Side-chain changes in a minibinder against an ArsR family regulator

The target was an ArsR family transcriptional regulator from Pseudomonadota, possibly a single domain of the full protein.

Target sequence: MDTLHASKLFESLSSPVRLAVFQQLAAAGSKGMVAGDLAKHLNLAPNNLSFHLKTLHHAGLVCAKQEGRFVRYFAQLDLMMALTGFLTQNCCAETGECCR

The starting minibinder, 78 residues long: SNDPMLEVAGALPGGWKDFFKTMIDLFKIMANVSKQKKRIYKVIRRLEREVKKTDSIHEALRAVRKALREIMALIALD

Predicted structure:
Amino acid sequence: MDTLHASKLFESLSSPVRLAVFQQLAAAGSKGMVAGDLAKHLNLAPNNLSFHLKTLHHAGLVCAKQEGRFVRYFAQLDLMMALTGFLTQNCCAETGECCR
Amino acid sequence: SNDPMLEVAGALPGGWKDFFKTMIDLFKIMANVSKQKKRIYKVIRRLEREVKKTDSIHEALRAVRKALREIMALIALD
């Protein structure tokens, strides 16, 4: 992960709506959540949710699984953790020590 | 500067206000999915007070970095 990639991930999460979507999917854990149930739970119009899920999916912050007529979404929690890890690193710029 | 937090915050439309709000919200997500939820929320509340008290962006960013390191250490106990 580099600073440009981290910036794109962070911008994707800086929308109040997209942050709420990501939080709900993170809470759902390995079960994920069907898009229709997610829209109902967040009180979002389906088209509005679809736009935000597309943005998160393009950034890699969610993944989708087709289940018949429904699409189930999952938070990529490992990527969010990698983003936070990258933001706490401060080793390579000034000291000559390698980042882990 | 080579600080990733400075570059990321500079890219946001609302600048540092949006950055701190988003970081705090990410920390709340981390708390809500961890067995250490109560301990992580204590760190978050301390961070919120520290950011509110200071007019220095650099002091606020240092507080965010410190809080994130503490939260990651707590999550490692999961």
């Amino acid at each position: 992960m580099d600073t440009l990639h981290a910036s794109k991930l962070f911008e994707s999460l800086s929308s109040p709506v997209r942050l709420a979507v990501f939080q709900q999917l993170a809470a759902a854990g390995s079960k994920g959540m069907v898009a229709g149930d997610l829209a109902k739970h967040l009180n979002l119009a389906p088209n509005n949710l679809s736009f935000h899920l597309k943005t998160l999916h393009h950034a890699g912050l969610v993944c989708a699984k087709q289940e018949g007529r429904f699409v189930r979404y999952f938070a990529q929690l490992d990527l969010m953790m990698a983003l936070t890890g990258f933001l706490t690193q401060n080793c390579c710029a000034e000291t000559g020590e390698c980042c882990r | 500067s080579n600080d990733p937090m400075l570059e990321v915050a500079g890219a946001l439309p609302g600048g540092w206000k949006d950055f701190f709000k988003t970081m705090i919200d990410l920390f709340k997500i981390m708390a809500n999915v961890s067995k250490q939820k109560k301990r992580i929320y204590k760190v978050i509340r301390r961070l919120e007070r520290e950011v509110k008290k200071t007019d220095s962006i650099h002091e606020a960013l240092r507080a965010v970095r410190k809080a994130l390191r503490e939260i990651m250490a707590l999550i490692a106990l999961d």

The site was a largely hydrophobic, helical surface, where the target's Phe10, Leu13 and Leu19 joined Met80, Met81, Phe86 and Leu87, with polar groups supplied by Glu11, Thr84 and Thr88. The binder covered it with helices 1, 2 and 4 and the loop after helix 1. Every structure and effect on binding described here came from a model that predicts and assesses interfaces, and none was measured. Each variant was made from, and compared with, the best design so far, called the working design.

The first variant changed Thr22 to Leu and Leu26 to Trp in helix 2, and was predicted to diminish binding sharply. Trp26 reached further, to the target's Phe22 and Leu83, and hydrogen-bonded to its Thr84, while Leu22 exchanged target Ser14 for Leu13 and Leu19. Binder Phe19, however, lost target Phe10. The added bulk may have disturbed the neighbouring packing, and both changes were dropped.

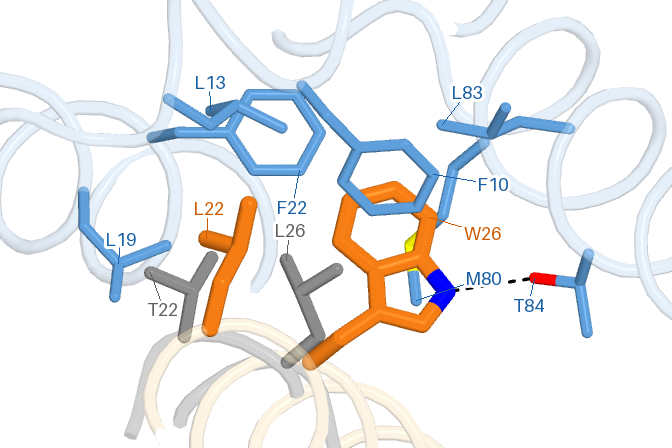
Leu26 to Trp and Thr22 to Leu, with old side chains gray, new ones orange and target residues, including Phe10, Met80 and Thr84, blue. Here and below, any dashes link polar atoms that lie close in one sampled model; the discussion ignores those that don't recur across predictions.

Changing Leu12 to His in the loop and Met72 to Ser in helix 4 was expected to enhance affinity. Leu12 had rested against the target's Phe10 and Glu11, whereas His12 hydrogen-bonded to Glu11, plausibly a better match for a carboxylate. Ser72 gave up only a marginal contact with target Thr84. Their contributions could not be separated, and both entered the working design.

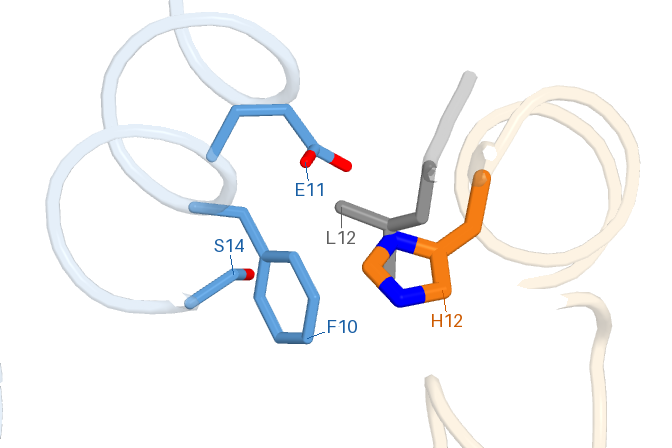
Leu12 to His beside the target's Phe10, Glu11 and Ser14.

In helix 1, Pro4 to Thr with Met5 to Leu was predicted to diminish binding greatly. Thr4 kept target Phe86 and added Asn90, but Leu5 only grazed target Leu87, where methionine had covered both Leu87 and Thr88. Binder His12 also lost its hydrogen bond. Leucine may have lacked the necessary reach, and the pair was discarded.

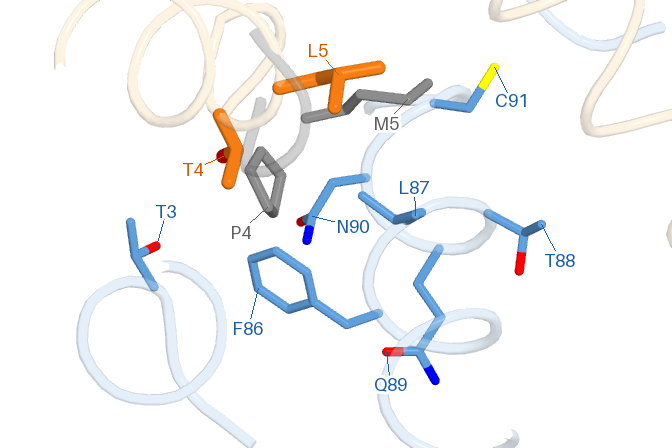
Pro4 to Thr and Met5 to Leu near the target's Phe86, Leu87, Thr88 and Asn90.

Met30 to Trp, alone in helix 2, was expected to reduce affinity severely and was not kept. Methionine had lain against the target's Met80, Met81 and Thr84, and tryptophan retained only the first two. A flexible chain probably fitted this space in a way that a broad, rigid ring could not.

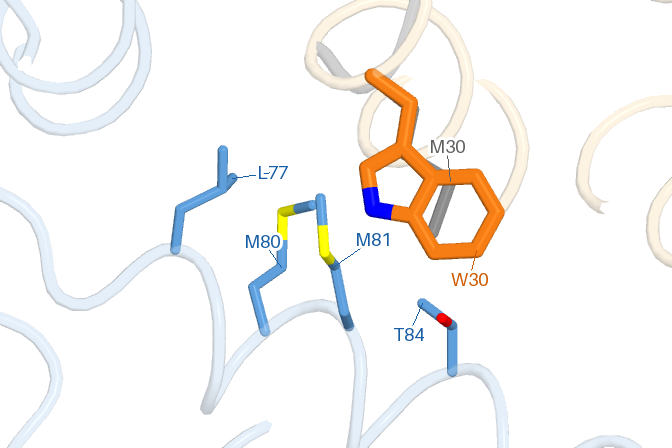
Met30 to Trp among the target's Leu77, Met80, Met81 and Thr84.

Also in helix 2, Met23 to Ser and Leu26 to Tyr were together predicted to diminish binding drastically. Met23 had touched target Phe10, and Leu26 the target's Leu13, Met80 and Thr84. The variant could not be placed reliably on the target, so its contacts were unknown, though hydroxyl groups may have suited this greasy patch poorly. The working design stood.

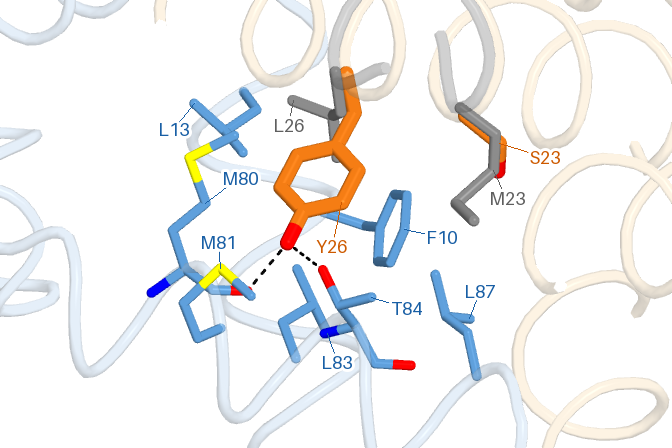
Leu26 to Tyr and Met23 to Ser, with target Phe10, Leu13, Met80 and Thr84.

For Arg65 to Gln with Ile75 to Met, both in helix 4, the prediction was much diminished binding. Met75 sat more fully against target Met81, but Gln65 gave up arginine's contact with target Thr88 and merely brushed Leu87. Binder Met5 also lost that threonine, and His12 its hydrogen bond. These losses apparently outweighed the gain, and neither change stayed.

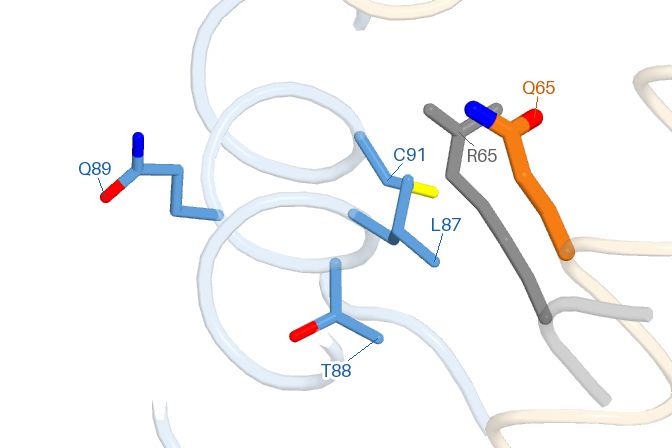
Arg65 to Gln near the target's Leu87, Thr88, Gln89 and Cys91.

Thr22 to Leu, now paired with Ala73 to Lys in helix 4, left predicted affinity about the same and was not adopted. Leu22 added the target's Leu13 and Ser14 to its Phe10 contact, while position 73 stayed off the interface. This tolerance suggested that Trp26 had been the main burden in the first variant.

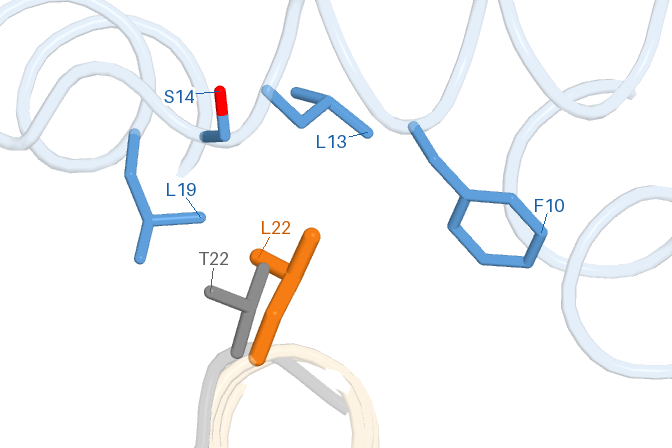
Thr22 to Leu with the target's Phe10, Leu13, Ser14 and Leu19.

Val8 to Gln in helix 1, combined with Phe19 to Ile in helix 2, was expected to reduce affinity greatly. Both original residues had contacted target Phe10, and Val8 also met the target's Ser7 and Leu87. No dependable arrangement of the complex emerged, so a loss of hydrophobic cover around Phe10 was only a possible explanation. Both changes were set aside.

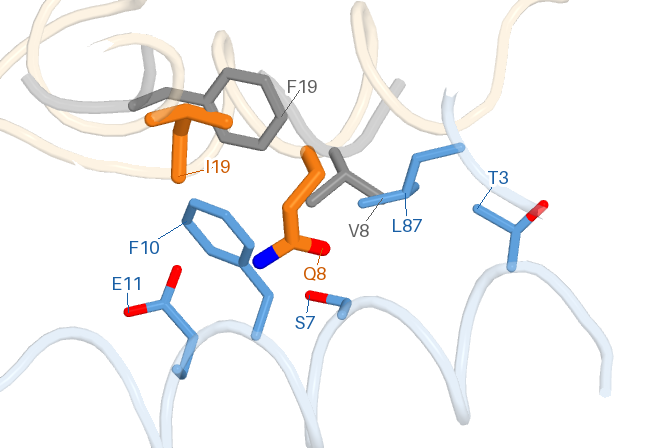
Val8 to Gln and Phe19 to Ile, overlaid on the working design's pose, with target Ser7, Phe10 and Leu87.

Two helix 1 changes, Pro4 to Val and Gly10 to Glu, were predicted to boost binding. Proline had touched only target Phe86, while valine also reached Thr3 and Asn90. Binder position 10 made no lasting target contact in either form, but glutamate favors a helix more than glycine does and may have steadied the fold. Either could have helped, and both were carried forward.

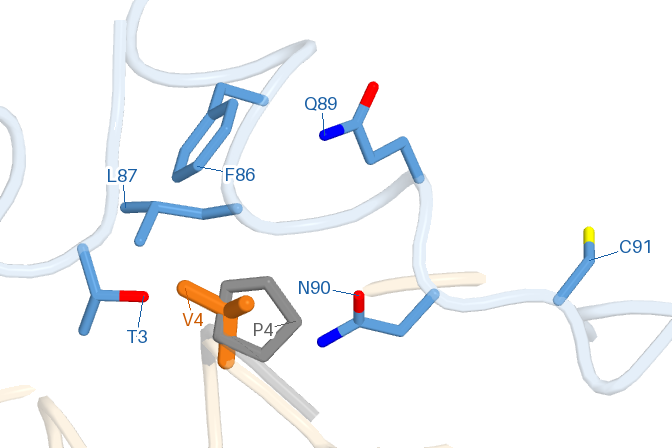
Pro4 to Val beside the target's Thr3, Phe86 and Asn90.

Met23 to Tyr in helix 2 with Arg65 to Trp in helix 4 was expected to reduce affinity. Tyr23 kept the target's Phe10 and Leu87 and hydrogen-bonded to the backbone of its Thr84, while Trp65 added target Cys91 to Thr88. Binder Phe27 lost target Thr84, but the contacts did not clearly explain the decline. The variant was rejected.

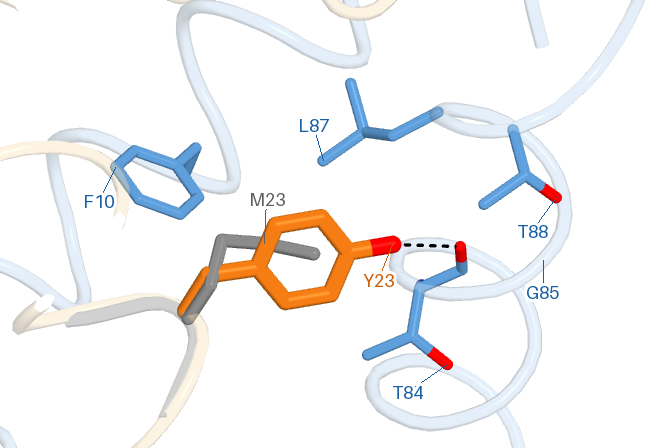
Met23 to Tyr among the target's Phe10, Thr84 and Leu87.

Changing Asn2 to Val in the N-terminal loop and Leu26 to Ala in helix 2 was predicted to diminish binding steeply. Leucine had bridged the target's Phe10, Leu13, Met80 and Thr84, whereas alanine scarcely reached the surface, probably leaving a cavity. A new hydrogen bond from the backbone of Val2 to target Asn90 did not compensate, and neither change was retained.

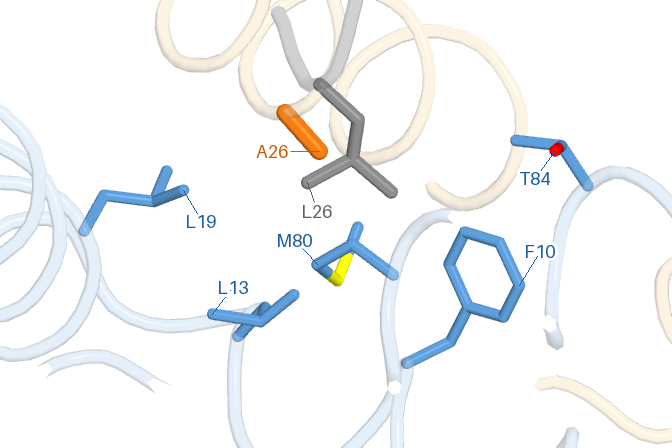
Leu26 to Ala with the target's Phe10, Leu13, Leu19, Met80 and Thr84.

Leu68 to His, alone in helix 4, was expected to enhance affinity. Leucine had leaned on the target's Thr84 and Thr88, and histidine preserved that packing while hydrogen-bonding to both. Threonine offers a hydroxyl as well as a methyl group, so a polar ring plausibly complemented the pair better than a hydrocarbon did. His68 joined the working design.

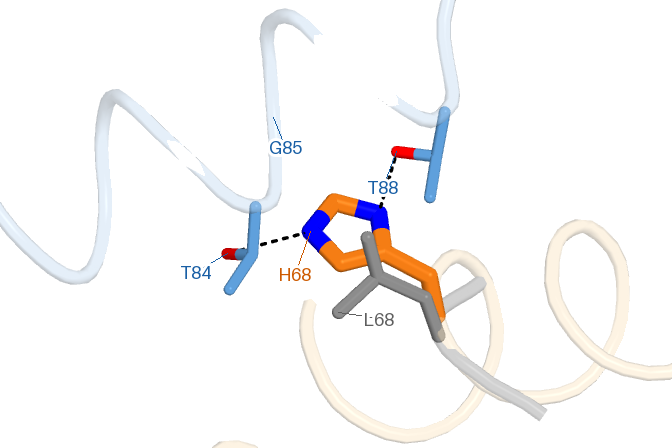
Leu68 to His beside the target's Thr84, Gly85 and Thr88.

With Asn2 to Phe in the N-terminal loop and Arg69 to Gln in helix 4, predicted binding was essentially unchanged. Neither original residue held a steady target contact in the working design. Phe2 only skimmed the target, including Thr3 and Arg100, and Gln69 stayed clear, so little was at stake. Neither was kept.

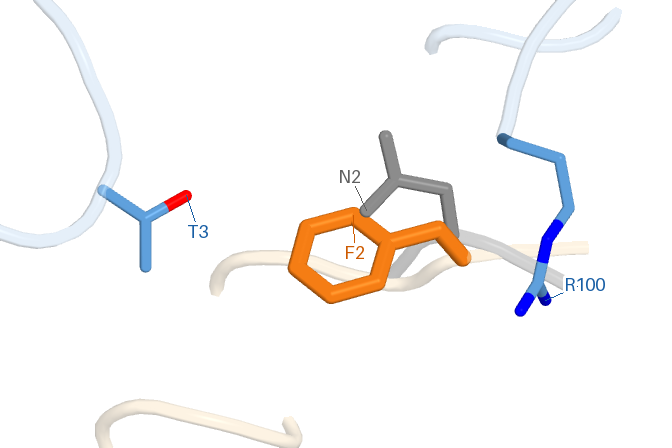
Asn2 to Phe with the target's Thr3 and Arg100.

Phe19 to Tyr and Leu26 to Met, both in helix 2, were predicted to diminish binding. Tyr19 still met target Phe10, and Met26 added the target's Phe10 and Leu83 to leucine's partners. The contacts gave no clear reason for the decline, nor showed which change caused it. The working design remained as it was.

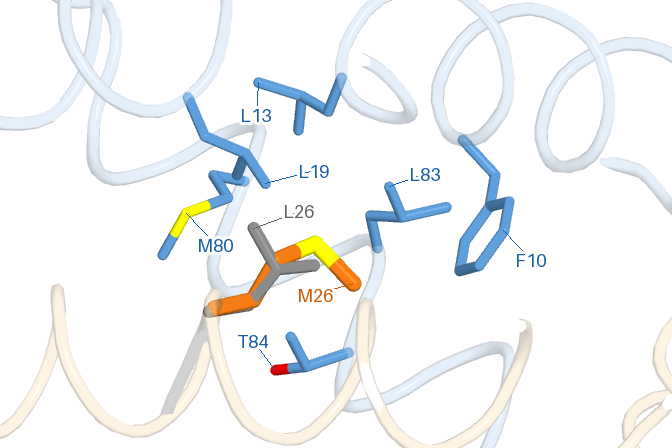
Leu26 to Met among the target's Phe10, Leu13, Met80, Leu83 and Thr84.

In helix 4, Arg62 to Glu with Val64 to Trp was expected to reduce affinity and went no further. Position 62 stayed off the interface. Trp64 packed against and hydrogen-bonded to target Thr88, which valine had hardly reached, but the binder's Met5 and Arg65 both lost that threonine. The large ring may have displaced useful neighbours.

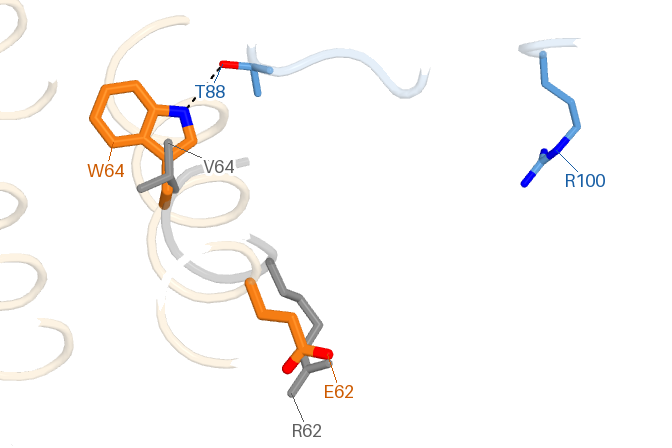
Val64 to Trp and Arg62 to Glu, with the target's Thr88 and Arg100.

On its own, Phe19 to Asn in helix 2 was predicted to diminish binding. Asparagine still touched target Phe10, but binder Met23 lost its contact with that ring. A small amide was probably a poorer partner for an aromatic surface, and Phe19 was retained.

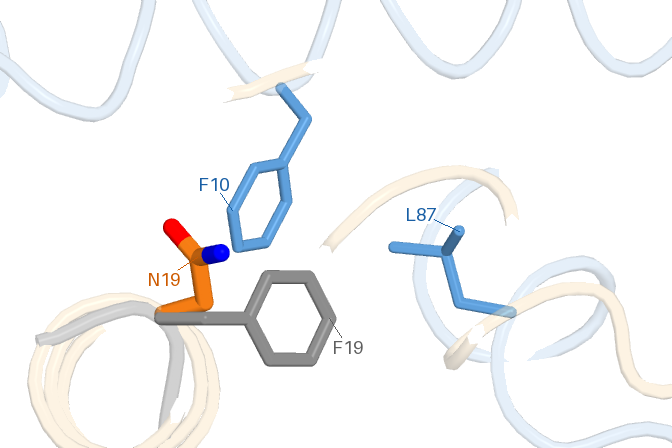
Phe19 to Asn near the target's Phe10 and Leu87.

Val33 to Ile in helix 2 made no appreciable difference to expected affinity. Isoleucine kept target Ala26 and also reached Leu77, suggesting room for an extra carbon but little reward for it. Valine stayed.

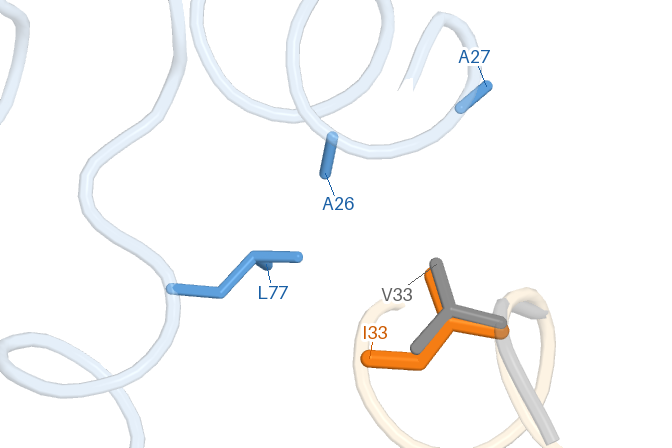
Val33 to Ile beside the target's Ala26, Ala27 and Leu77.

The best design overall carried Pro4 to Val, Gly10 to Glu, Leu12 to His, Leu68 to His and Met72 to Ser. Together these were predicted to boost binding greatly over the start, with a confidently modelled interface.

Final sequence: SNDVMLEVAEAHPGGWKDFFKTMIDLFKIMANVSKQKKRIYKVIRRLEREVKKTDSIHEALRAVRKAHREISALIALD

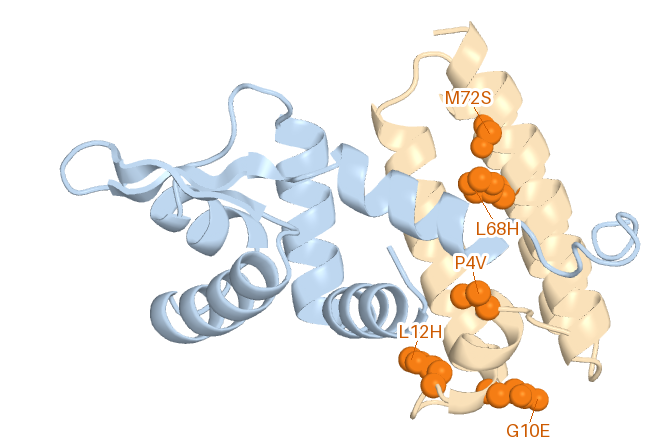
The whole final complex, with the target pale blue, the binder pale orange and side chains that differ from the start as orange spheres.

Against this target, the predictions favored a closely fitted hydrophobic centre on binder helix 2: Phe19 and Met23 against target Phe10, Leu26 against target Leu13, Met80 and Thr84, and a flexible Met30 against target Met80 and Met81. Every variant replacing Leu26 fared worse, although each carried a second change. On helix 1, the preferred set was the nonpolar Val4, Met5 and Val8, around the target's Phe86 and Leu87.

Polar side chains were favored where the target offered partners. The clearest case was binder His68, bonding to target Thr84 and Thr88. Support for His12 at target Glu11 and Arg65 at target Thr88 came only from paired changes. The predictions argued against large rings at binder position 30 and a small polar residue at 19, and less directly against large rings at 23, 26, 64 and 65 or smaller or more polar residues in the hydrophobic centre. Added contacts alone did not ensure better predicted binding, particularly when neighbouring residues lost theirs.